Engineer: The target is a bacterial DUF4398 domain-containing protein, with this sequence: MVKISTLGLLGRGAFLASLLSLAACAQMVTPTPAQVTNNAIAVQEGRAHIFSLSPQVKPAELVPAQRALAAARAADARGDYLYADRQTQLAKLLLDNVQARLDGAPGRAEEQQLKRQIREEQQRVAELQQKVAATRKQLGDTTP

The starting design is an 87-residue minibinder: SKEFEKKKKEANKESKKLIKKVVEDEKIELSDDQQKFYKKLSDEDYIDSGEILRLLIEVFKKSKNPKYKKLLLKKIKEMIEILMEEQ

Computed backbone of the complex, before any changes:
């Protein structure tokens, strides 16, 4: 809270500076959406990196997760946090499946549940991609 | 919890120290974007665990000293666990 410096900061600019200070304090206590997105992507990138060092994991097993993380990074860079979150969640599920295989817990129900969750998230990603493409086409049609 | 926040603060501090030591000792070249964040590591008030983790990984990839690579990998695993537990 920056109440102590009130008189020197009154006015339109001072009010905005006070709001920015409160946002900075919230950022120290409560992470911003951009920080949440970056942390989530970074965690899954770290997991994929650790898996890549294991001789028990073939590089091909990691490609779908790595592809999803690259898409998440691209979306994050353009501010599309919903798409970034969906791709990061897809990557998480794909890496969870790799982990389950390595844990030697191939219980049919657990593996099938993870595969169903992966398919569901892939469908959500595909639907979001279709909505983005349709919106982009509508904008292109209106701006020849 | 108090114990978790202390663990997170210590891990961030140790990771920053390790990154600086490895980069300086091995004269590791960082990209322009990485260099901007690397300079922020000197600011003790600036903490971004996701960026610290990303930098740990990049320094790990570039380090050629087996002793440093072992230490970096340990910190990478610790940071992954901390960030997963936080979420």
């Amino acid at each position: 809270m920056v109440k102590i410096s009130t008189l020197g900061l009154l006015g339109r600019g001072a009010f905005l500076a006070s709001l920015l200070s409160l946002a900075a304090c919230a950022q120290m206590v409560t992470p911003t959406p951009a920080q949440v997105t970056n942390n989530a992507i970074a965690v899954q990138e770290g997991r994929a990196h650790i898996f890549s060092l294991s001789p028990q994991v073939k590089p091909a097993e990691l490609v779908p997760a790595q592809r999803a993380l690259a898409a998440a990074r691209a979306a994050d860079a353009r501010g599309d946090y919903l798409y970034a979150d969906r791709q990061t969640q897809l990557a998480k599920l794909l890496l969870d499946n790799v982990q389950a295989r390595l844990d030697g817990a191939p219980g049919r129900a657990e593996e099938q549940q993870l595969k169903r969750q992966i398919r569901e998230e892939q469908q959500r990603v595909a639907e979001l991609q279709q909505k983005v493409a349709a919106t982009r086409k509508q904008l292109g049609d209106t701006t020849p | 919890s108090k114990e978790f926040e202390k663990k997170k603060k210590e891990a961030n501090k140790e990771s920053k120290k390790l990154i600086k030591k490895v980069v300086e000792d091995e004269k590791i070249e960082l990209s322009d974007d990485q260099q901007k964040f690397y300079k922020k590591l000197s600011d003790e008030d600036y903490i971004d665990s996701g960026e610290i983790l990303r930098l740990l990984i990049e320094v790990f990839k570039k380090s050629k000293n087996p002793k440093y690579k072992k230490l970096l990998l340990k910190k990478i695993k610790e940071m992954i666990e901390i960030l997963m537990e936080e979420q």

Where do they meet?

Analyst: The structures and outcomes here are all computed, with binding judged from models of the complex rather than measured. The binder's third and fourth helices lie along a helical stretch of the target, from Asn38 and Asn39, past Ala42, Val43 and Gly46, to His49, Ile50 and Leu53.

Engineer: What does Glu51Lys do in the binder's third helix?

Analyst: Glu51 hydrogen-bonds to target Asn38, and reversing its charge is predicted to be neutral. Lysine only grazes Asn38, while binder Arg54 gains a salt bridge to target Glu45, which may compensate. The starting design stays.

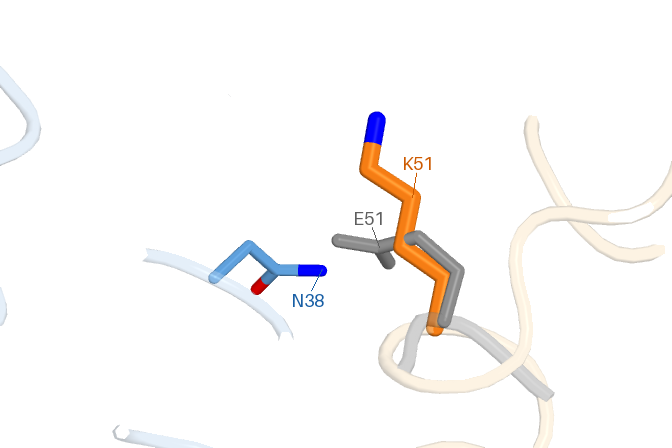
Glu51Lys beside target Asn38, with the old side chain gray, the new one orange and the target residue blue. In every panel, a dashed line is a polar contact in that particular model; the text goes by what most predictions agree on, which may be fewer bonds.

Engineer: And Arg54Met + Ile57Val, on the same helix?

Analyst: Arg54 rests against target Ala42 and the similarly charged Arg73, and Ile57 against target His49. This candidate ranks lower than the start. Both new residues keep those partners, so the contacts don't explain the drop, though the shorter valine may fill its space less well.

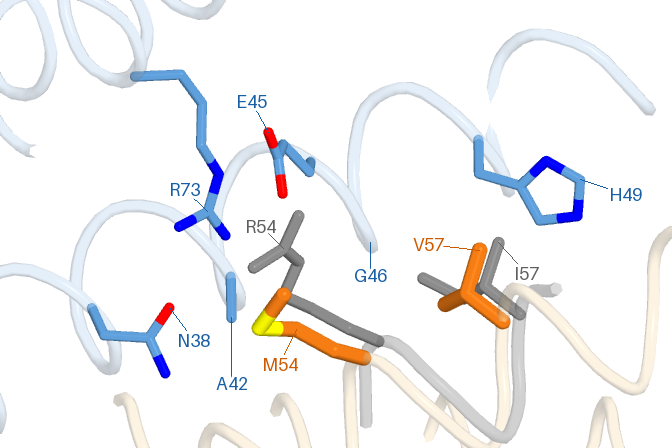
Arg54Met + Ile57Val, with target Ala42, His49 and Arg73 among the residues drawn.

Engineer: What about Ile80Met + Met84Glu in the fourth helix?

Analyst: Ile80 lies over target Gly46 and Arg47, and Met84 touches target Val43. The pair gives a better predicted binder, now the best design so far. Met80 also reaches target Ile50, and Glu84 stays against Val43. Elsewhere, binder Glu5 picks up target Met28, while binder Lys61 and Ile76 lose target His49 and Ile50, respectively. Longer reach at 80 or an acid near Arg47 could help, but their effects can't be separated.

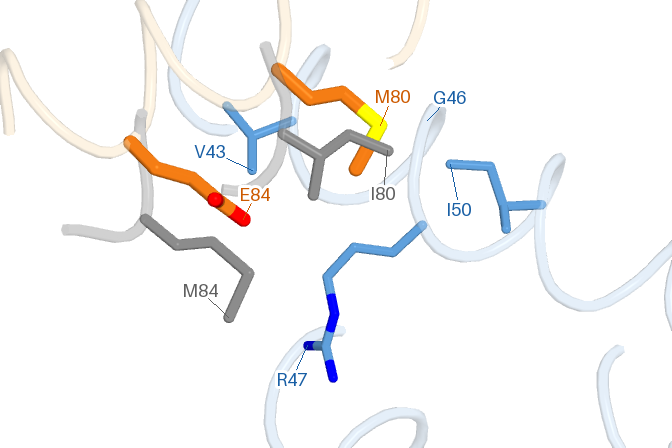
Ile80Met + Met84Glu with target Val43, Gly46, Arg47 and Ile50.

Engineer: From there, how does Phe60Trp + Met80Ile fare?

Analyst: Phe60, in the third helix, contacts target His49 and Leu53, while Met80 spans target Gly46, Arg47 and Ile50. The candidate scores above the best design so far and replaces it. Trp60 keeps the same partners, and Ile80 gives up Ile50. Binder Leu73 now meets that residue, Glu84 forms a salt bridge with target Arg47, and the contact with target Met28 disappears. The larger ring or the restored isoleucine may improve the fit.

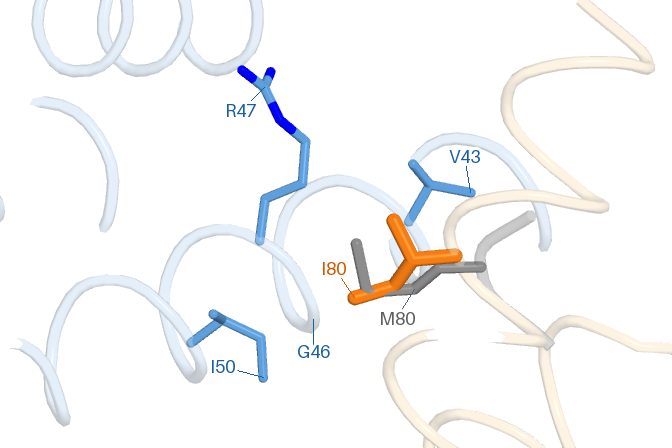
Met80Ile with target Val43, Gly46, Arg47 and Ile50.

Engineer: Suppose those positions change again, with Trp60Glu + Ile80Leu?

Analyst: Trp60 covers target His49 and Leu53, and Ile80 covers target Gly46 and Arg47. The result ranks about level and isn't kept. Glu60 hydrogen-bonds to His49, and Leu80 sits on target Val43 and Gly46. Binder Leu73 loses target Ile50, and Glu84 loses its salt bridge. The new hydrogen bond may offset some lost packing.

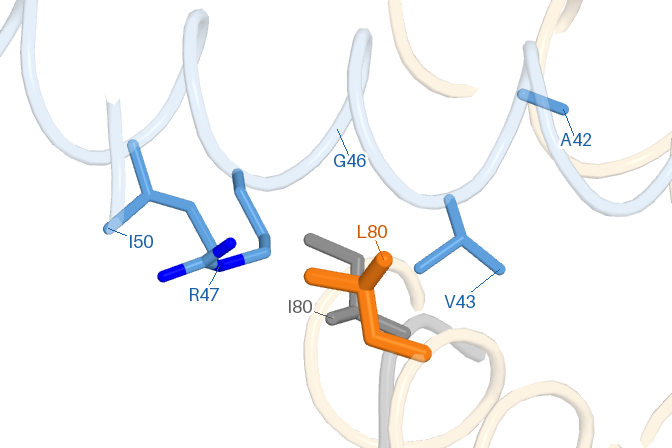
Ile80Leu among target Ala42, Val43, Gly46, Arg47 and Ile50.

Engineer: What happens with Lys8Leu + Ile80Gln?

Analyst: Lys8, in the binder's first helix, has no consistent target partner, whereas Ile80 sits on target Gly46 and Arg47. This is a far poorer predicted binder, with no reliable placement on the target. A polar amide probably suits the surface over Gly46 badly, although the Ile80 change isn't isolated.

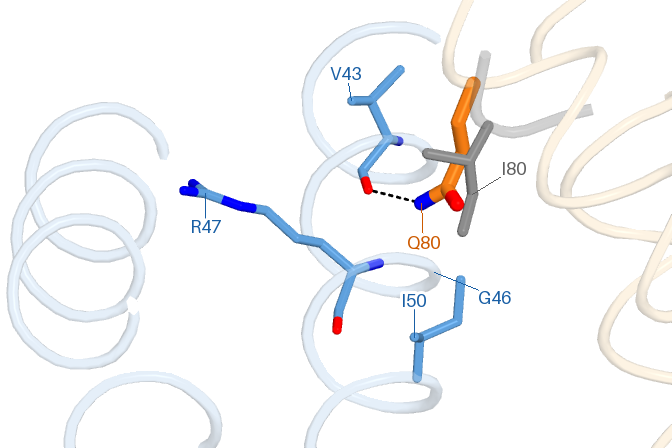
Ile80Gln with target Val43, Gly46, Arg47 and Ile50.

Engineer: And Ile80Ser + Gln87Leu?

Analyst: Besides that same isoleucine, this replaces the binder's terminal Gln87, which brushes target Ala40 and Val43. It ranks far lower, and the complex is too uncertain to read contacts from. Serine is small and polar, so lost hydrophobic packing at 80 is a plausible cause, though Leu87 may contribute.

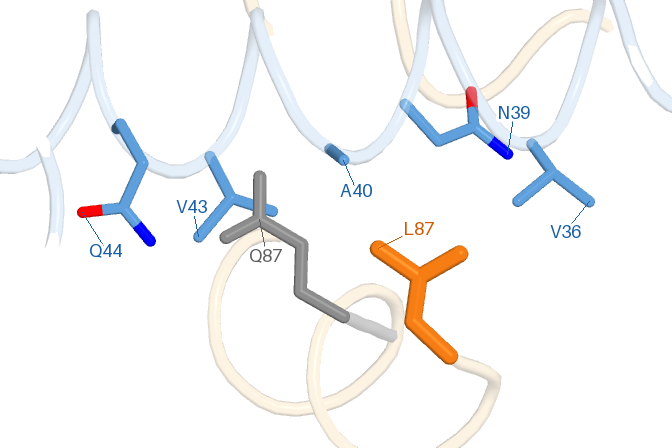
Gln87Leu near target Asn39, Ala40 and Val43.

Engineer: How about Arg54Gly alone?

Analyst: In the best design so far, Arg54 forms a salt bridge with target Glu45 and lies against target Arg73. The change is predicted to be strongly deleterious, and no dependable binding arrangement emerges. Glycine removes the whole side chain and makes the backbone more flexible, which may unsettle the third helix.

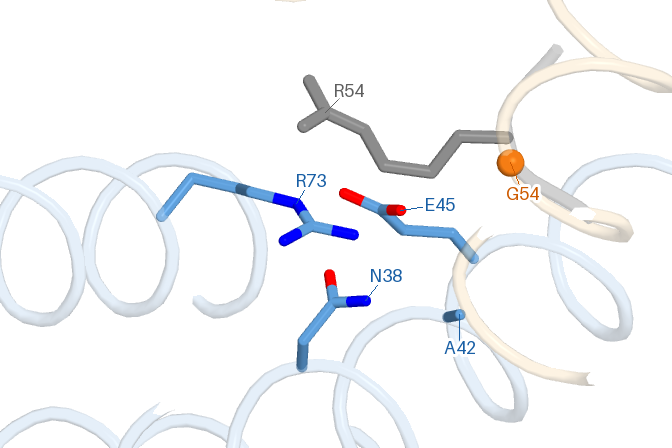
Arg54Gly with target Asn38, Ala42, Glu45 and Arg73.

Engineer: What comes of Leu53Phe + Glu86Gln?

Analyst: The binder's Leu53 sits on target Ala42, and Glu86 only skims target Asn39. The candidate scores far below the best design so far, and its position on the target is uncertain. A rigid ring may be awkward where the helices approach closely, but either change could be responsible.

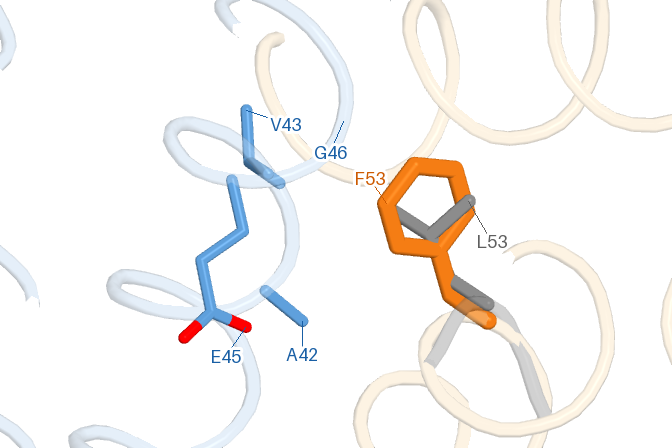
Leu53Phe, with the variant laid onto the earlier design's pose, beside target Ala42, Val43, Glu45 and Gly46.

Engineer: And Lys8Leu + Ser49Asn?

Analyst: Lys8 makes no steady contact, and Ser49, in the third helix, lightly touches target Asn39. This one is a poorer predicted binder. The new residues engage the target no more than the old ones, and binder Leu53 adds a contact with target Val43, so the contacts leave the loss unexplained.

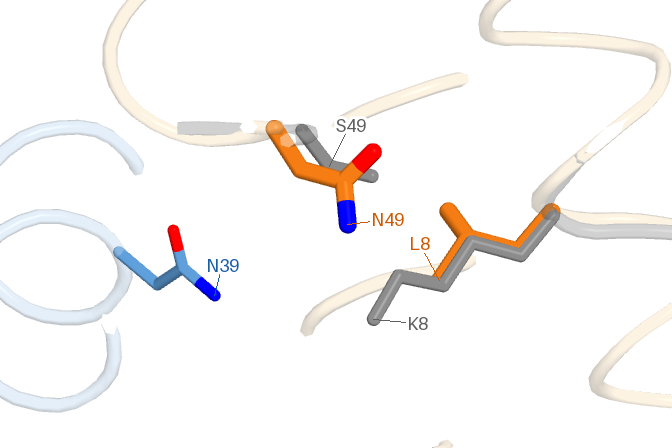
Lys8Leu + Ser49Asn, with the old binder laid onto the new pose and target Asn39 drawn.

Engineer: What if two acids become leucines, in Glu51Leu + Glu86Leu?

Analyst: Glu51 hydrogen-bonds to target Asn38, and Glu86 sits at the edge of target Asn39. The pair ranks far lower, without a trustworthy model of the complex. Glu51Lys gives up the same hydrogen bond at no predicted cost, so the trouble may instead be greasy side chains at this polar end of the site.

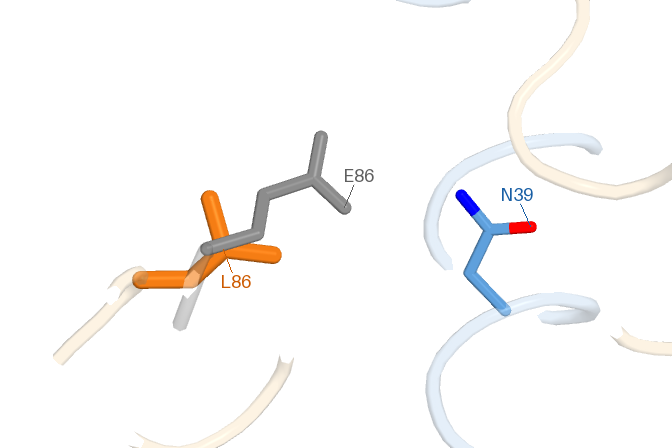
Glu86Leu near target Asn39, with the variant laid onto the earlier design's pose.

Engineer: What does Trp60His do?

Analyst: Trp60 leans on target His49 and Leu53. Histidine is predicted to be beneficial, and this becomes the best design so far. It keeps both contacts and adds a hydrogen bond to His49. Binder Ile57 gains target Glu45 and Gly46, although Leu73 loses target Ile50 and Glu84 loses its salt bridge. The compact ring probably helps by combining packing with hydrogen bonding, where tryptophan and glutamate each supply only one.

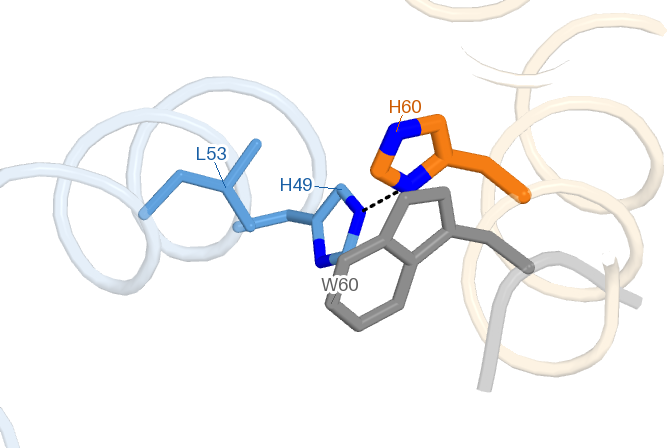
Trp60His with target His49 and Leu53.

Engineer: With His60 in place, how does Lys77Met + Leu83Lys compare?

Analyst: Both are in the fourth helix, Lys77 against target Ile50 and Leu83 against target Asn39 and Val43. The candidate is a far poorer predicted binder. The new residues keep those partners, but binder Gly50 loses its backbone hydrogen bond to Asn39, and Glu84 leaves Val43. A charge against hydrophobic Val43 may be costly, though Met77 could share the blame.

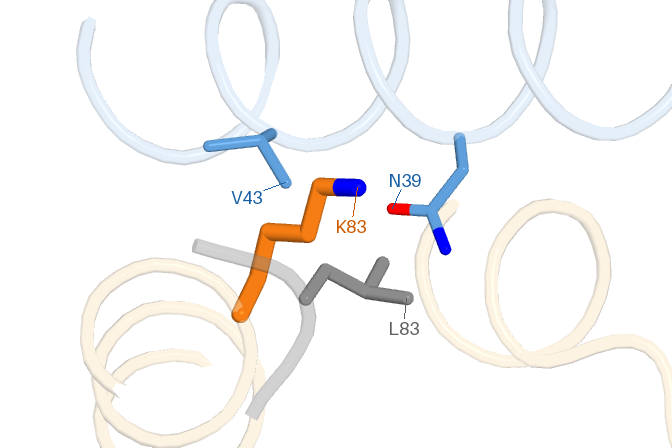
Leu83Lys with target Asn39 and Val43.

Engineer: And Gly50Tyr + Leu83His?

Analyst: Gly50 hydrogen-bonds through its backbone to target Asn39, and Leu83 touches target Asn39 and Val43. Together the changes score far below the best design so far. Tyr50 lies on target Asn39, Ala42 and Val43 without that bond, His83 keeps only Val43, and binder Glu84 loses it. Tyrosine may prevent the close approach that glycine allows, and histidine may be too polar at 83.

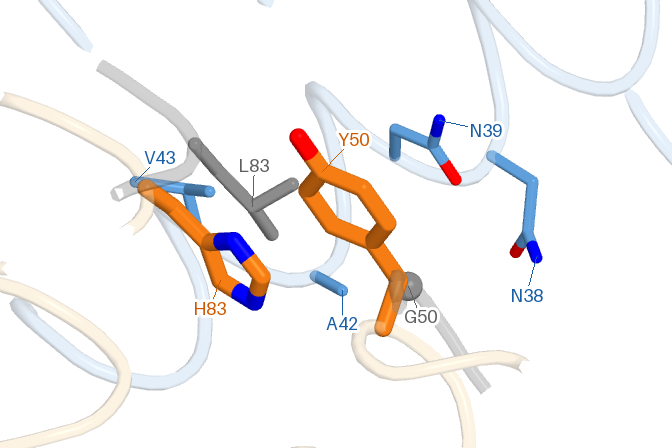
Gly50Tyr + Leu83His with target Asn38, Asn39, Ala42 and Val43.

Engineer: What about Glu84Phe?

Analyst: Glu84 rests on target Val43. With phenylalanine, the design ranks lower. The ring finds no stable contact, so it probably leaves hydrophobic surface exposed while removing a negative charge near target Arg47.

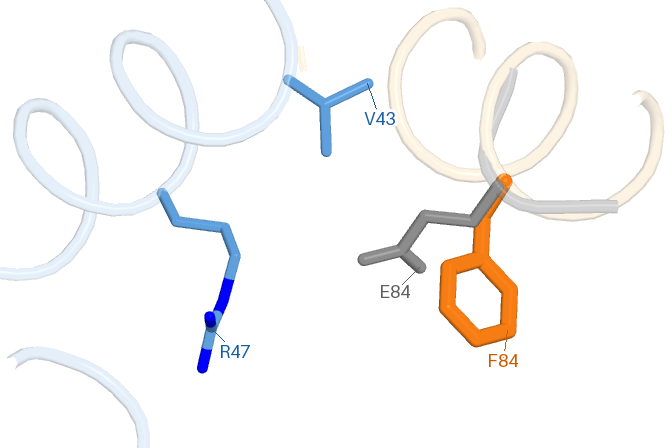
Glu84Phe with target Val43 and Arg47.

Engineer: How does Leu83Tyr fare?

Analyst: Leu83 contacts target Asn39 and Val43, and this replacement is predicted to be deleterious. Tyrosine retains only Val43, although binder Asp48 gains a hydrogen bond to target Asn38. Its shape or its polar hydroxyl may suit this patch less well than leucine does.

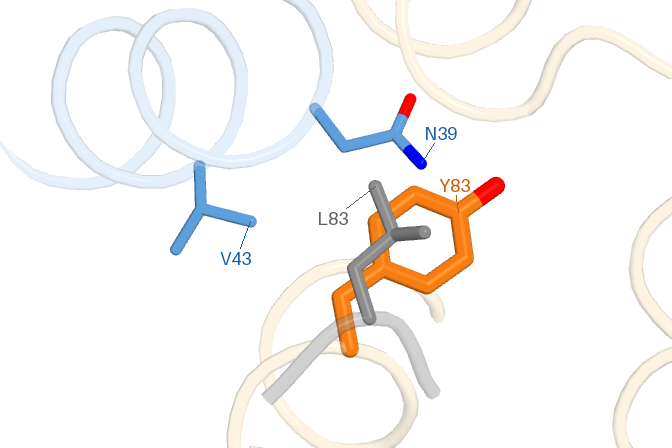
Leu83Tyr beside target Asn39 and Val43.

Engineer: And Arg54Val?

Analyst: Arg54 now lies against target Arg73, positive beside positive. Valine scores about the same and isn't carried forward. It only brushes target Asn38, Ala42, Glu45 and Arg73, and binder Glu51 loses its hydrogen bond. Relief of repulsion may balance the lost contacts. Arginine itself thus seems dispensable, which suggests that glycine's problem is flexibility or having no side chain at all.

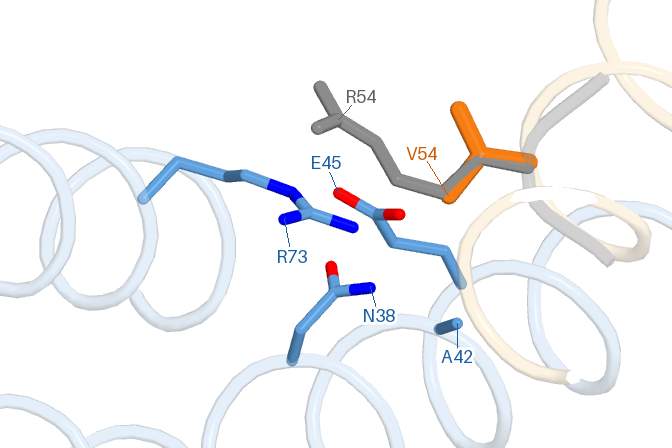
Arg54Val with target Asn38, Ala42, Glu45 and Arg73.

Engineer: What does Leu83Trp do?

Analyst: It replaces the leucine on target Asn39 and Val43, and is predicted to be neutral, so leucine stays. Trp83 meets target Ala40 and Val43, and binder Ile80 also reaches Val43, while Gly50's hydrogen bond and Glu84's contact disappear. The added hydrophobic packing may repay those losses, so size alone is unlikely to explain the tyrosine result.

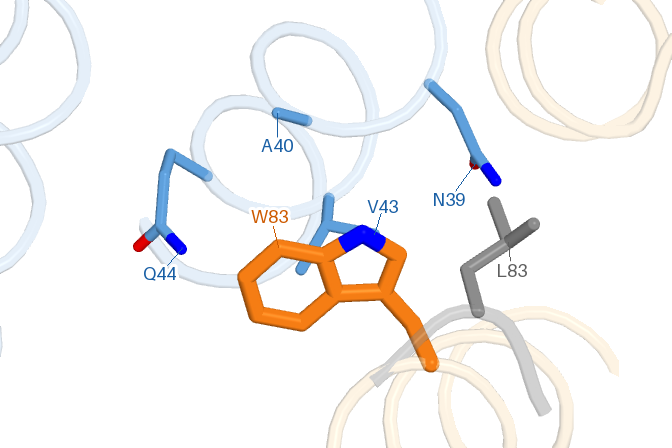
Leu83Trp with target Asn39, Ala40, Val43 and Gln44.

Engineer: How about Leu53Phe + Ile80Leu?

Analyst: Binder Leu53 covers target Ala42 and Val43, and Ile80 covers target Gly46 and Arg47. The candidate ranks lower. Phe53 now touches Ala42 and Gly46, and Leu80 touches Val43 and Arg47. Binder Arg54 gains target Ala42 and a salt bridge to Glu45, but binder Ile57 loses Glu45 and Gly46, and Leu83 loses target Asn39. Both replacements are hydrophobic, so altered shape is the likely cause.

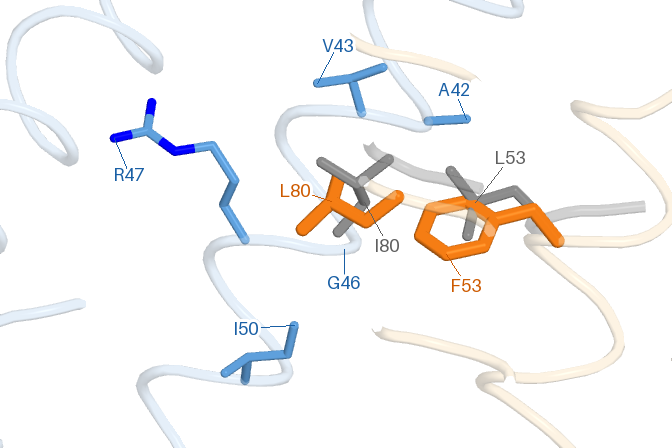
Leu53Phe + Ile80Leu with target Ala42, Val43, Gly46, Arg47 and Ile50.

Engineer: Which design ranks highest overall?

Analyst: The one carrying Phe60His + Met84Glu relative to the start, and it is a far better predicted binder, with a confidently modelled interface. Its sequence is: SKEFEKKKKEANKESKKLIKKVVEDEKIELSDDQQKFYKKLSDEDYIDSGEILRLLIEVHKKSKNPKYKKLLLKKIKEMIEILEEEQ

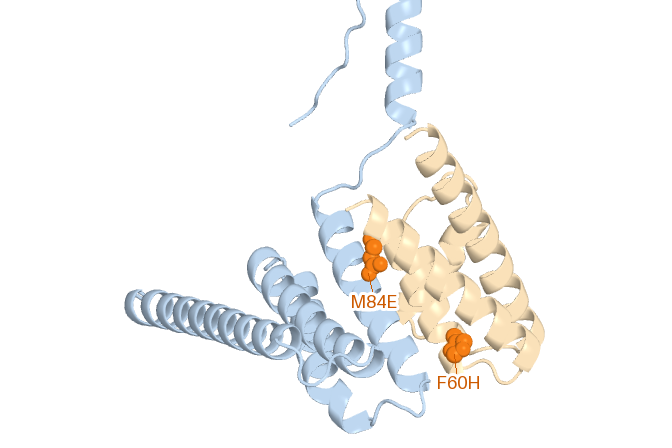
The whole final complex, with the target pale blue, the binder pale orange and the side chains from Phe60His + Met84Glu as orange spheres.

Engineer: What does this target want from a binder?

Analyst: The predictions favor two helices with a closely fitted hydrophobic middle. Binder Leu53, Ile57, Ile80 and Leu83 cover the target around Ala42, Val43 and Gly46, while binder Leu73, Ile76 and Lys77 meet target Ile50 and Leu53. At one end, tiny Gly50 offers its backbone to target Asn39. At the other, His60 both packs and hydrogen-bonds with target His49, the clearest single predicted gain. Glutamate is favored over phenylalanine at binder position 84, while 51 tolerates lysine, 54 valine and 83 tryptophan.

On the binder, the predictions argue against glycine at 54 and tyrosine at 83. Less directly, since the evidence comes from paired changes, they disfavor polar residues at 80, lysine or histidine at 83, bulky rings at 50 and 53, and leucines in place of the acids at 51 and 86.